Designing a minibinder against a CopG family regulator

The target is a CopG family transcriptional regulator from Cyanophyceae, and the sequence used here may be just one domain of the protein. Its binding site is a long, mostly helical surface where leucines, isoleucines and aromatic residues lie among charged side chains.

Target sequence: MNGVSSAGLGFMKKQLSTKTVSFRIDGQLAAKLNRQALDQRLSLHEYIRELFLDALSQQPLRDEVIELHSELRNISAEIDDLRHDLSVILQKFLMELADMDEDEARSWMISRLSSQGFQVADEDNALD

The starting binder has 85 residues and meets this site with two helices.

Starting binder sequence: MKKPKKKLKLIEEIAEEWEEVLKGYEKGLKKMEKIADKIPDGSKEDIKEFQKLRRKFAKNGNKVFKELLKKAEKKIEKELKKEKK

Computed backbone of the complex, before any changes:
Amino acid sequence: MNGVSSAGLGFMKKQLSTKTVSFRIDGQLAAKLNRQALDQRLSLHEYIRELFLDALSQQPLRDEVIELHSELRNISAEIDDLRHDLSVILQKFLMELADMDEDEARSWMISRLSSQGFQVADEDNALD
Amino acid sequence: MKKPKKKLKLIEEIAEEWEEVLKGYEKGLKKMEKIADKIPDGSKEDIKEFQKLRRKFAKNGNKVFKELLKKAEKKIEKELKKEKK
Repeated sequence: MNGVSSAGLGFMKKQLSTKTVSFRIDGQLAAKLNRQALDQRLSLHEYIRELFLDALSQQPLRDEVIELHSELRNISAEIDDLRHDLSVILQKFLMELADMDEDEARSWMISRLSSQGFQVADEDNALD
Repeated sequence: MKKPKKKLKLIEEIAEEWEEVLKGYEKGLKKMEKIADKIPDGSKEDIKEFQKLRRKFAKNGNKVFKELLKKAEKKIEKELKKEKK
């Protein structure tokens, strides 16, 4: 980090109007950012500063990313819940229509439907 | 009683139809995950694409599964009425 930037006279002192921040980044990321800066005819430092200021002034973008990850977890949980509900319904169908008890129905579902892609999450061994 | 083979085949067909829809949902989820992994670069276009896919996913999936459940319930009820006594 370099807290001293200007060699000229500072009527506007660095602490009052600007400060320099330094940090290290991965070399592949640095190369990517440098290409992007060149595309915009900016120095690497100026490009990074613009990205940083945009991120601060557009907090909604960061919030949107957090919301997207939360939505992915919710969707995954909804799919798990649905798969469980469907397996309960299928087990009920087997017990009522094919006159199976609970253990028979569960075994049949694991042996027949797992091979066709349908899965029932459980703790015990599926086949024995 | 007799005829568990026809009922088992019906149940198997229902489960296959349901699993096919679930697999389609899982593919959509994986596509959204790939877009989300790219977003640390801050692309607004990727975020908008993700939100569009999410909205389609929520609308279509819920409706499709409700219709599949109703269809399966009707098939089972009809079979139960045939096999009563």

Nobody has measured binding here, so all structures and outcomes are a model's predictions. Each variant is made from the working design, meaning the best one so far, and is compared with it.

The first variant combines I11R and F65Y. Binder I11 rests against target F93, L94 and L97, and binder F65 against target L82. The modelled interface deteriorates sharply, and the model cannot place the binder with confidence. Both substitutions bring polar groups to greasy surfaces, a likely cost, though their effects cannot be separated. The starting binder remains the working design.

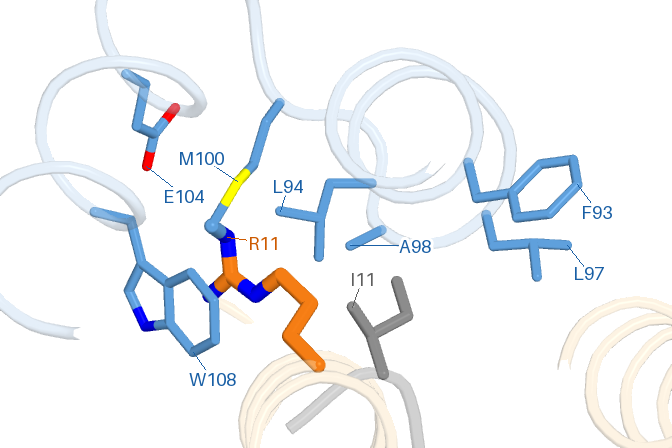
Binder substitution I11R near target F93, L94 and L97, with the old side chain in gray, the new one in orange and target residues in blue. Here and below, any dashes link polar atoms that lie close in one sampled model; the text follows the consensus of the predictions, so the two can differ.

L80V shortens a leucine on the binder's second helix that touches target L97. Predicted binding is essentially unchanged, and the substitution is not kept. The valine makes no consistent contact with the target, while binder A72 picks up target F93. The leucine's contact seems dispensable.

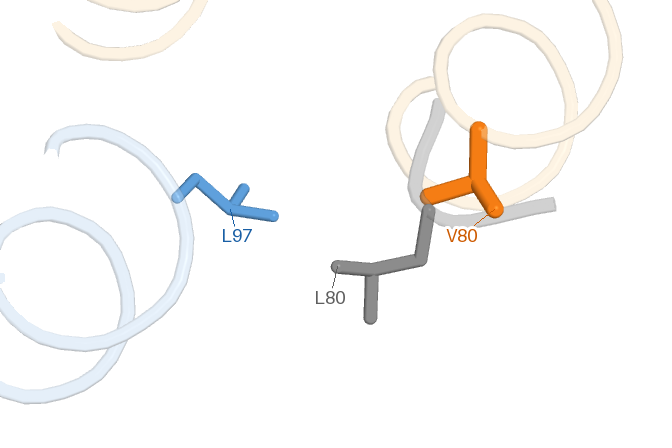
L80V on the binder, beside target L97.

Next come Q51R and I76V. Binder Q51 only grazes target E64 and L68, while binder I76 lies on target F93 and L97. The pair is predicted to strengthen binding and enters the working design. R51 forms a salt bridge with target E71, and V76 keeps both hydrophobic partners. Elsewhere, binder K3, W18 and Y25 gain contacts with target A98, F93 and L82 respectively, and binder L8 loses target A98 and M100. A positive charge facing an acidic patch is a plausible explanation, but neither substitution is tested alone.

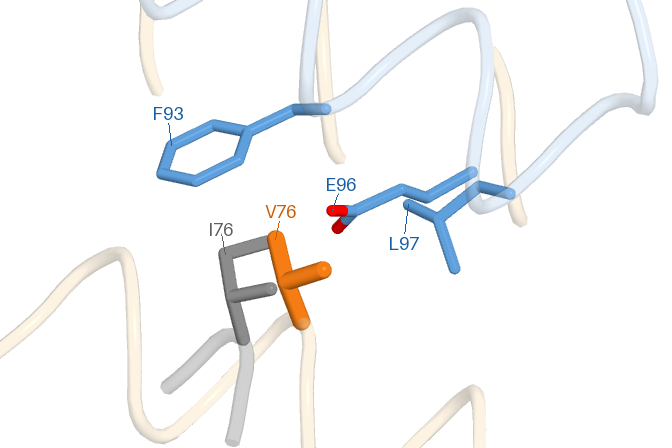
I76V on the binder, with target F93, E96 and L97.

I14K and L80K put lysines in place of binder residues that touch target L90 and L97, respectively. The result is a large predicted loss, with no reliable binding arrangement, so the pair is dropped. Burying a charge against a leucine is costly, and from this variant alone either lysine could be responsible.

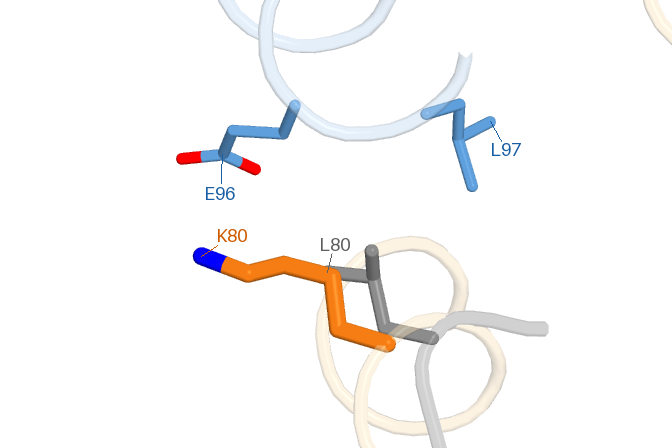
L80K near target E96 and L97, with the variant superimposed on the earlier design's pose.

W18F and E73F change both binder helices. W18 spans target L86, I89, L90 and F93, and E73 leans on target F93. The modelled interface improves, and both phenylalanines are carried forward. F18 keeps the first three partners and trades F93 for target F118, while F73 covers target I89 as well as F93. The two rings may fit this hydrophobic stretch better than a bulky tryptophan and a charged glutamate do, although the credit belongs to the pair.

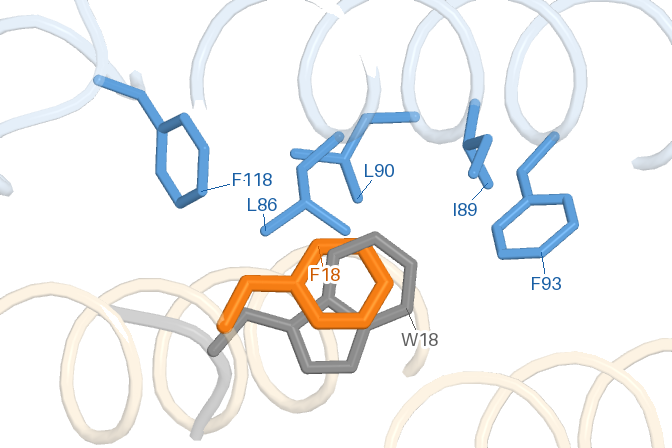
W18F on the binder, among target L86, I89, L90, F93 and F118.

L8S and E12L replace two binder residues that both sit against target W108. Together they are predicted to diminish binding greatly, and neither is kept. S8 hardly reaches the tryptophan, whereas L12 still contacts it. Binder I11 now touches it too, and binder F73 loses target I89. Shrinking a leucine to a small polar serine may leave W108 poorly covered, though the change at position 12 could contribute.

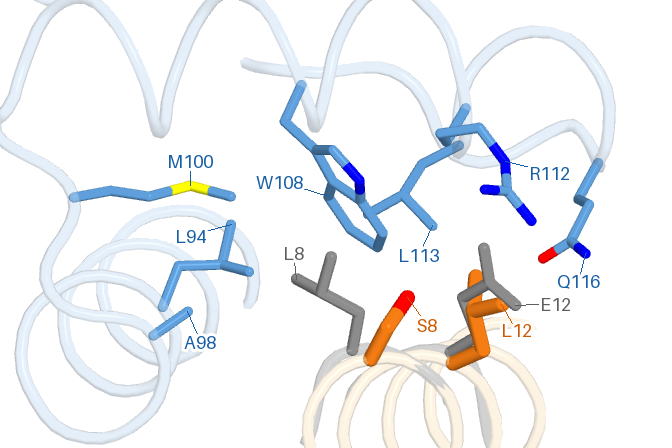
L8S and E12L on the binder, around target M100, W108 and R112.

Another variant joins E12F with E16V. Binder E12 lies against target W108, and binder E16 just brushes target Q116. The modelled interface is about as good as before, so the working design stands. F12 contacts target W108 and L113, while V16 has no stable partner. Position 12 can evidently accept a hydrophobic residue, which points suspicion toward L8S in the previous variant.

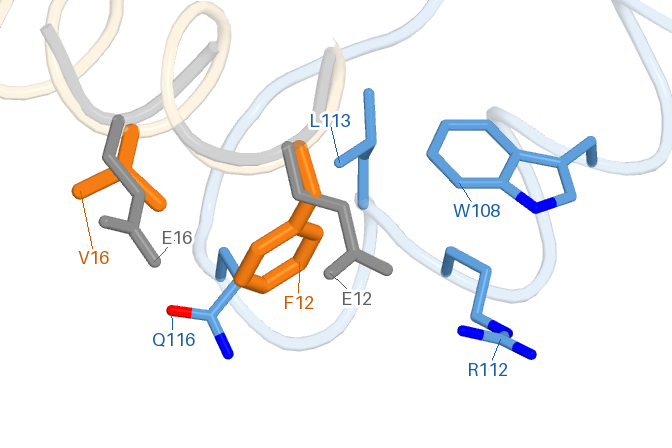
E12F and E16V on the binder, near target W108, R112, L113 and Q116.

K7M and A15S alter the binder's first helix, where K7 touches target L97 and A15 nestles among target L90, L113 and F118. This combination is predicted to weaken binding and is set aside. M7 retains L97, but S15 keeps only L90. Binder I11 loses target L97 and binder E19 loses target R83 and F118, while binder L8 and L68 gain target M100 and L86. A hydroxyl may be unwelcome in the alanine's snug hydrophobic niche, though K7M cannot be excluded.

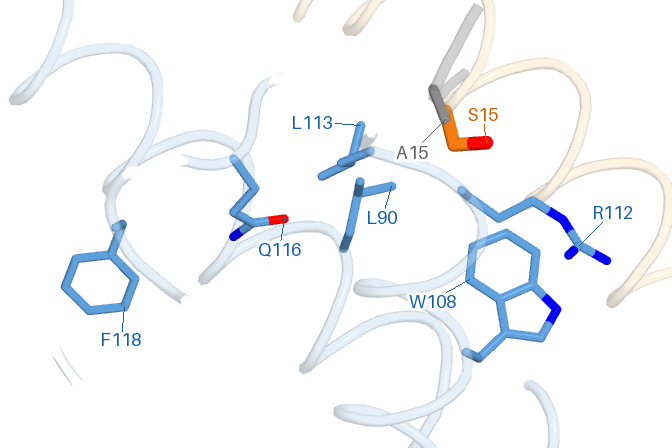
A15S on the binder, with target L90, L113 and F118.

L80K now appears alone, again replacing the leucine that touches target L97. There is no appreciable change in predicted binding, and the leucine stays. K80 forms a salt bridge with target E96, perhaps offsetting the lost packing. This makes I14K the likelier cause of the earlier loss with two lysines, although the working design has changed in between.

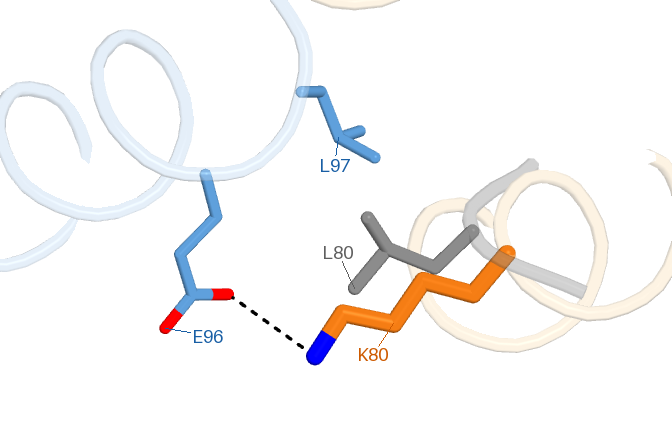
L80K on the binder, next to target E96 and L97.

L8I is then paired with I11W. Binder L8 contacts target W108, and binder I11 fits against target F93, L94 and L97. The modelled interface deteriorates severely, leaving no trustworthy placement of the binder, and the variant is discarded. Tryptophan may be too large for this spot. Both replacements of I11 accompany large predicted losses, suggesting a need for a medium-sized hydrophobic residue, but each comes with a second substitution.

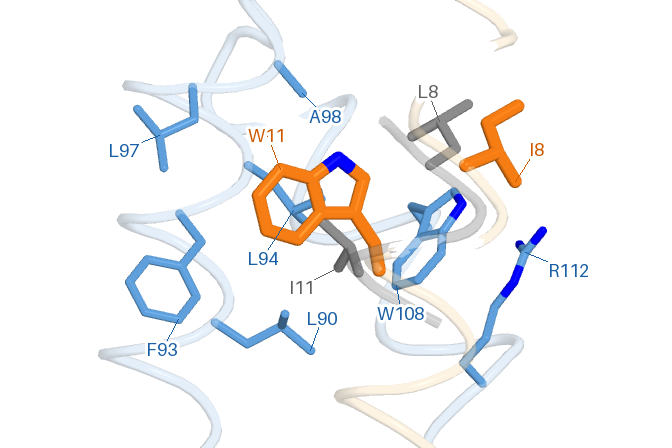
L8I and I11W on the binder, near target F93, L94, L97 and W108.

In the variant with E16L and R51K, the old glutamate skims target Q116 and the old arginine forms salt bridges with target E67 and E71. Predicted binding holds roughly level, and neither substitution is adopted. L16 remains marginal, while K51 pairs with target E64 instead. The acidic patch offers several partners, so either positive side chain can apparently find one.

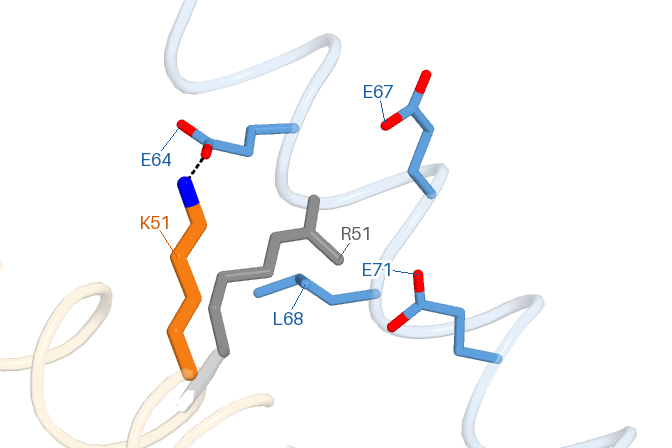
R51K on the binder, facing target E64, E67, L68 and E71.

L8I returns with A72M. Binder L8 rests on target W108, and binder A72 on target F93. A large predicted loss follows, and the working design is retained. I8 touches target M100 and W108, and binder P4 gains target A98, but M72 scarcely meets F93. Binder E19 loses target R83 and F118, and binder F73 loses target I89. Methionine may crowd a space suited to alanine, or the branched isoleucine may shift the first helix; the contacts do not settle which.

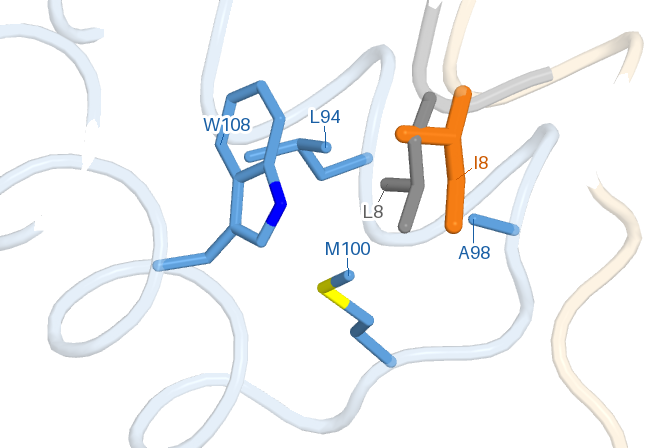
L8I on the binder, with target L94, A98, M100 and W108.

E19S removes a binder glutamate that forms a salt bridge with target R83 and lies against target Q116, G117 and F118. This single substitution is predicted to boost binding and joins the working design. S19 contacts only F118, so the contacts alone do not explain the gain. Perhaps a small neutral residue sits more comfortably against the target's loop, where the cost of confining a charge could outweigh the salt bridge.

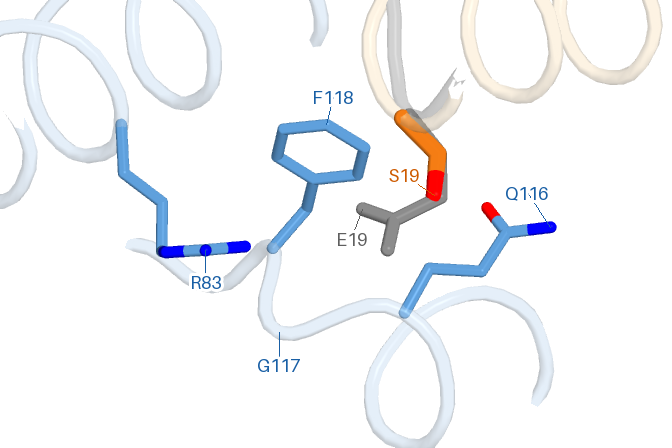
E19S on the binder, beside target R83, Q116, G117 and F118.

D37N and R54K are conservative substitutions. Binder D37 is barely within reach of target H69, while binder R54 pairs with target E71 and rests on target I75. The modelled interface neither improves nor deteriorates noticeably, and the pair is not kept. N37 stays peripheral, and K54 preserves the salt bridge but loses I75. The charge probably matters more here than which residue supplies it.

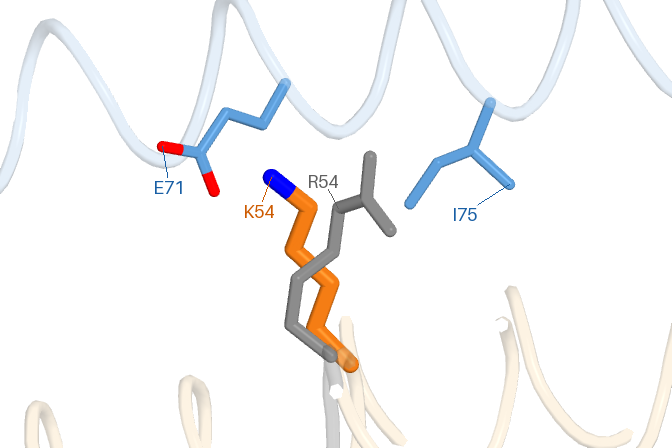
R54K on the binder, with target E71 and I75.

A15N enlarges the binder alanine enclosed by target L90, L113 and F118. It is predicted to weaken binding, so alanine stays. N15 keeps L90 and L113 but loses F118. Binder I11 and I14 gain contacts with target L90, and I11 also with target W108, while binder F18, S19 and L29 lose target I89, F118 and L72 respectively. A larger polar group seems to disturb packing along the helix, in keeping with the serine variant.

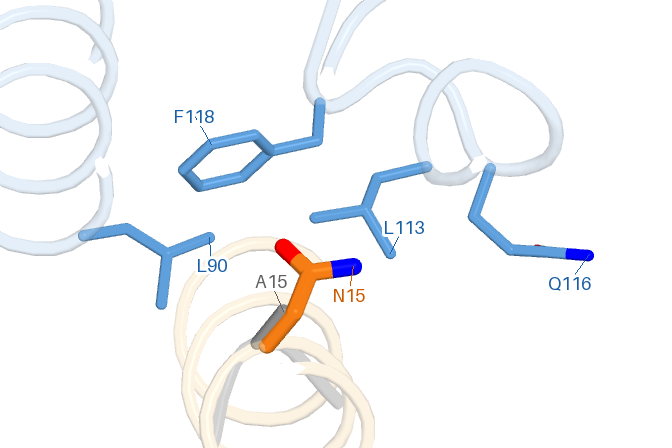
A15N on the binder, among target L90, L113, Q116 and F118.

A15K changes the same alanine, together with E79Q at a binder glutamate that touches target L97. The pair brings a steep predicted loss and is not adopted. K15 reaches target L90, W108 and L113 but not F118, and Q79 has no lasting contact. Binder L22 gains target L82, while binder K3, S19 and L29 lose target M100, F118 and L72. A long, charged residue in this niche is the likely problem, given the other results at position 15, though E79Q may add to it.

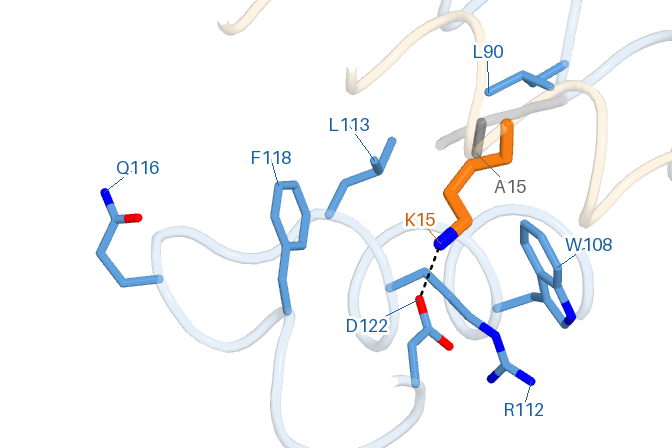
A15K on the binder, near target L90, W108, L113 and F118.

The best design overall carries W18F, E19S, Q51R, E73F and I76V. Its interface is modelled with confidence, and it is predicted to bind far better than the starting binder.

Final binder sequence: MKKPKKKLKLIEEIAEEFSEVLKGYEKGLKKMEKIADKIPDGSKEDIKEFRKLRRKFAKNGNKVFKELLKKAFKKVEKELKKEKK

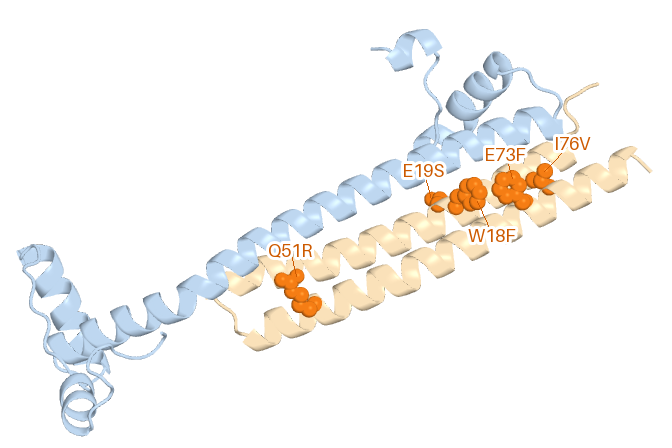
The final complex, with the target in pale blue, the binder in pale orange and side chains that differ from the start as orange spheres.

For this target, the predictions favor close hydrophobic packing from target L86 to F118. On the binder, that means aliphatic residues at positions 8, 11 and 14, alanine at 15, phenylalanines at 18 and 73, and compact residues at 72 and 76. Much of this evidence comes from paired substitutions, and only the preferences for alanine over asparagine at 15 and serine over glutamate at 19 are isolated. Binder L22, Y25, L29, F50 and F57 extend the packing along the target, though they are never varied.

The predictions also favor positive residues at binder positions 51 and 54, facing target E64, E67 and E71, with arginine and lysine performing similarly. Binder positions 12, 16, 37 and 80 look more forgiving. They argue against charges at binder positions 11, 14 and 15, polar residues at 8 and 15, and extra bulk at 11 and possibly 72. Even a swap from leucine to isoleucine at position 8 calls for caution, since every variant that changes that residue shows a large predicted loss.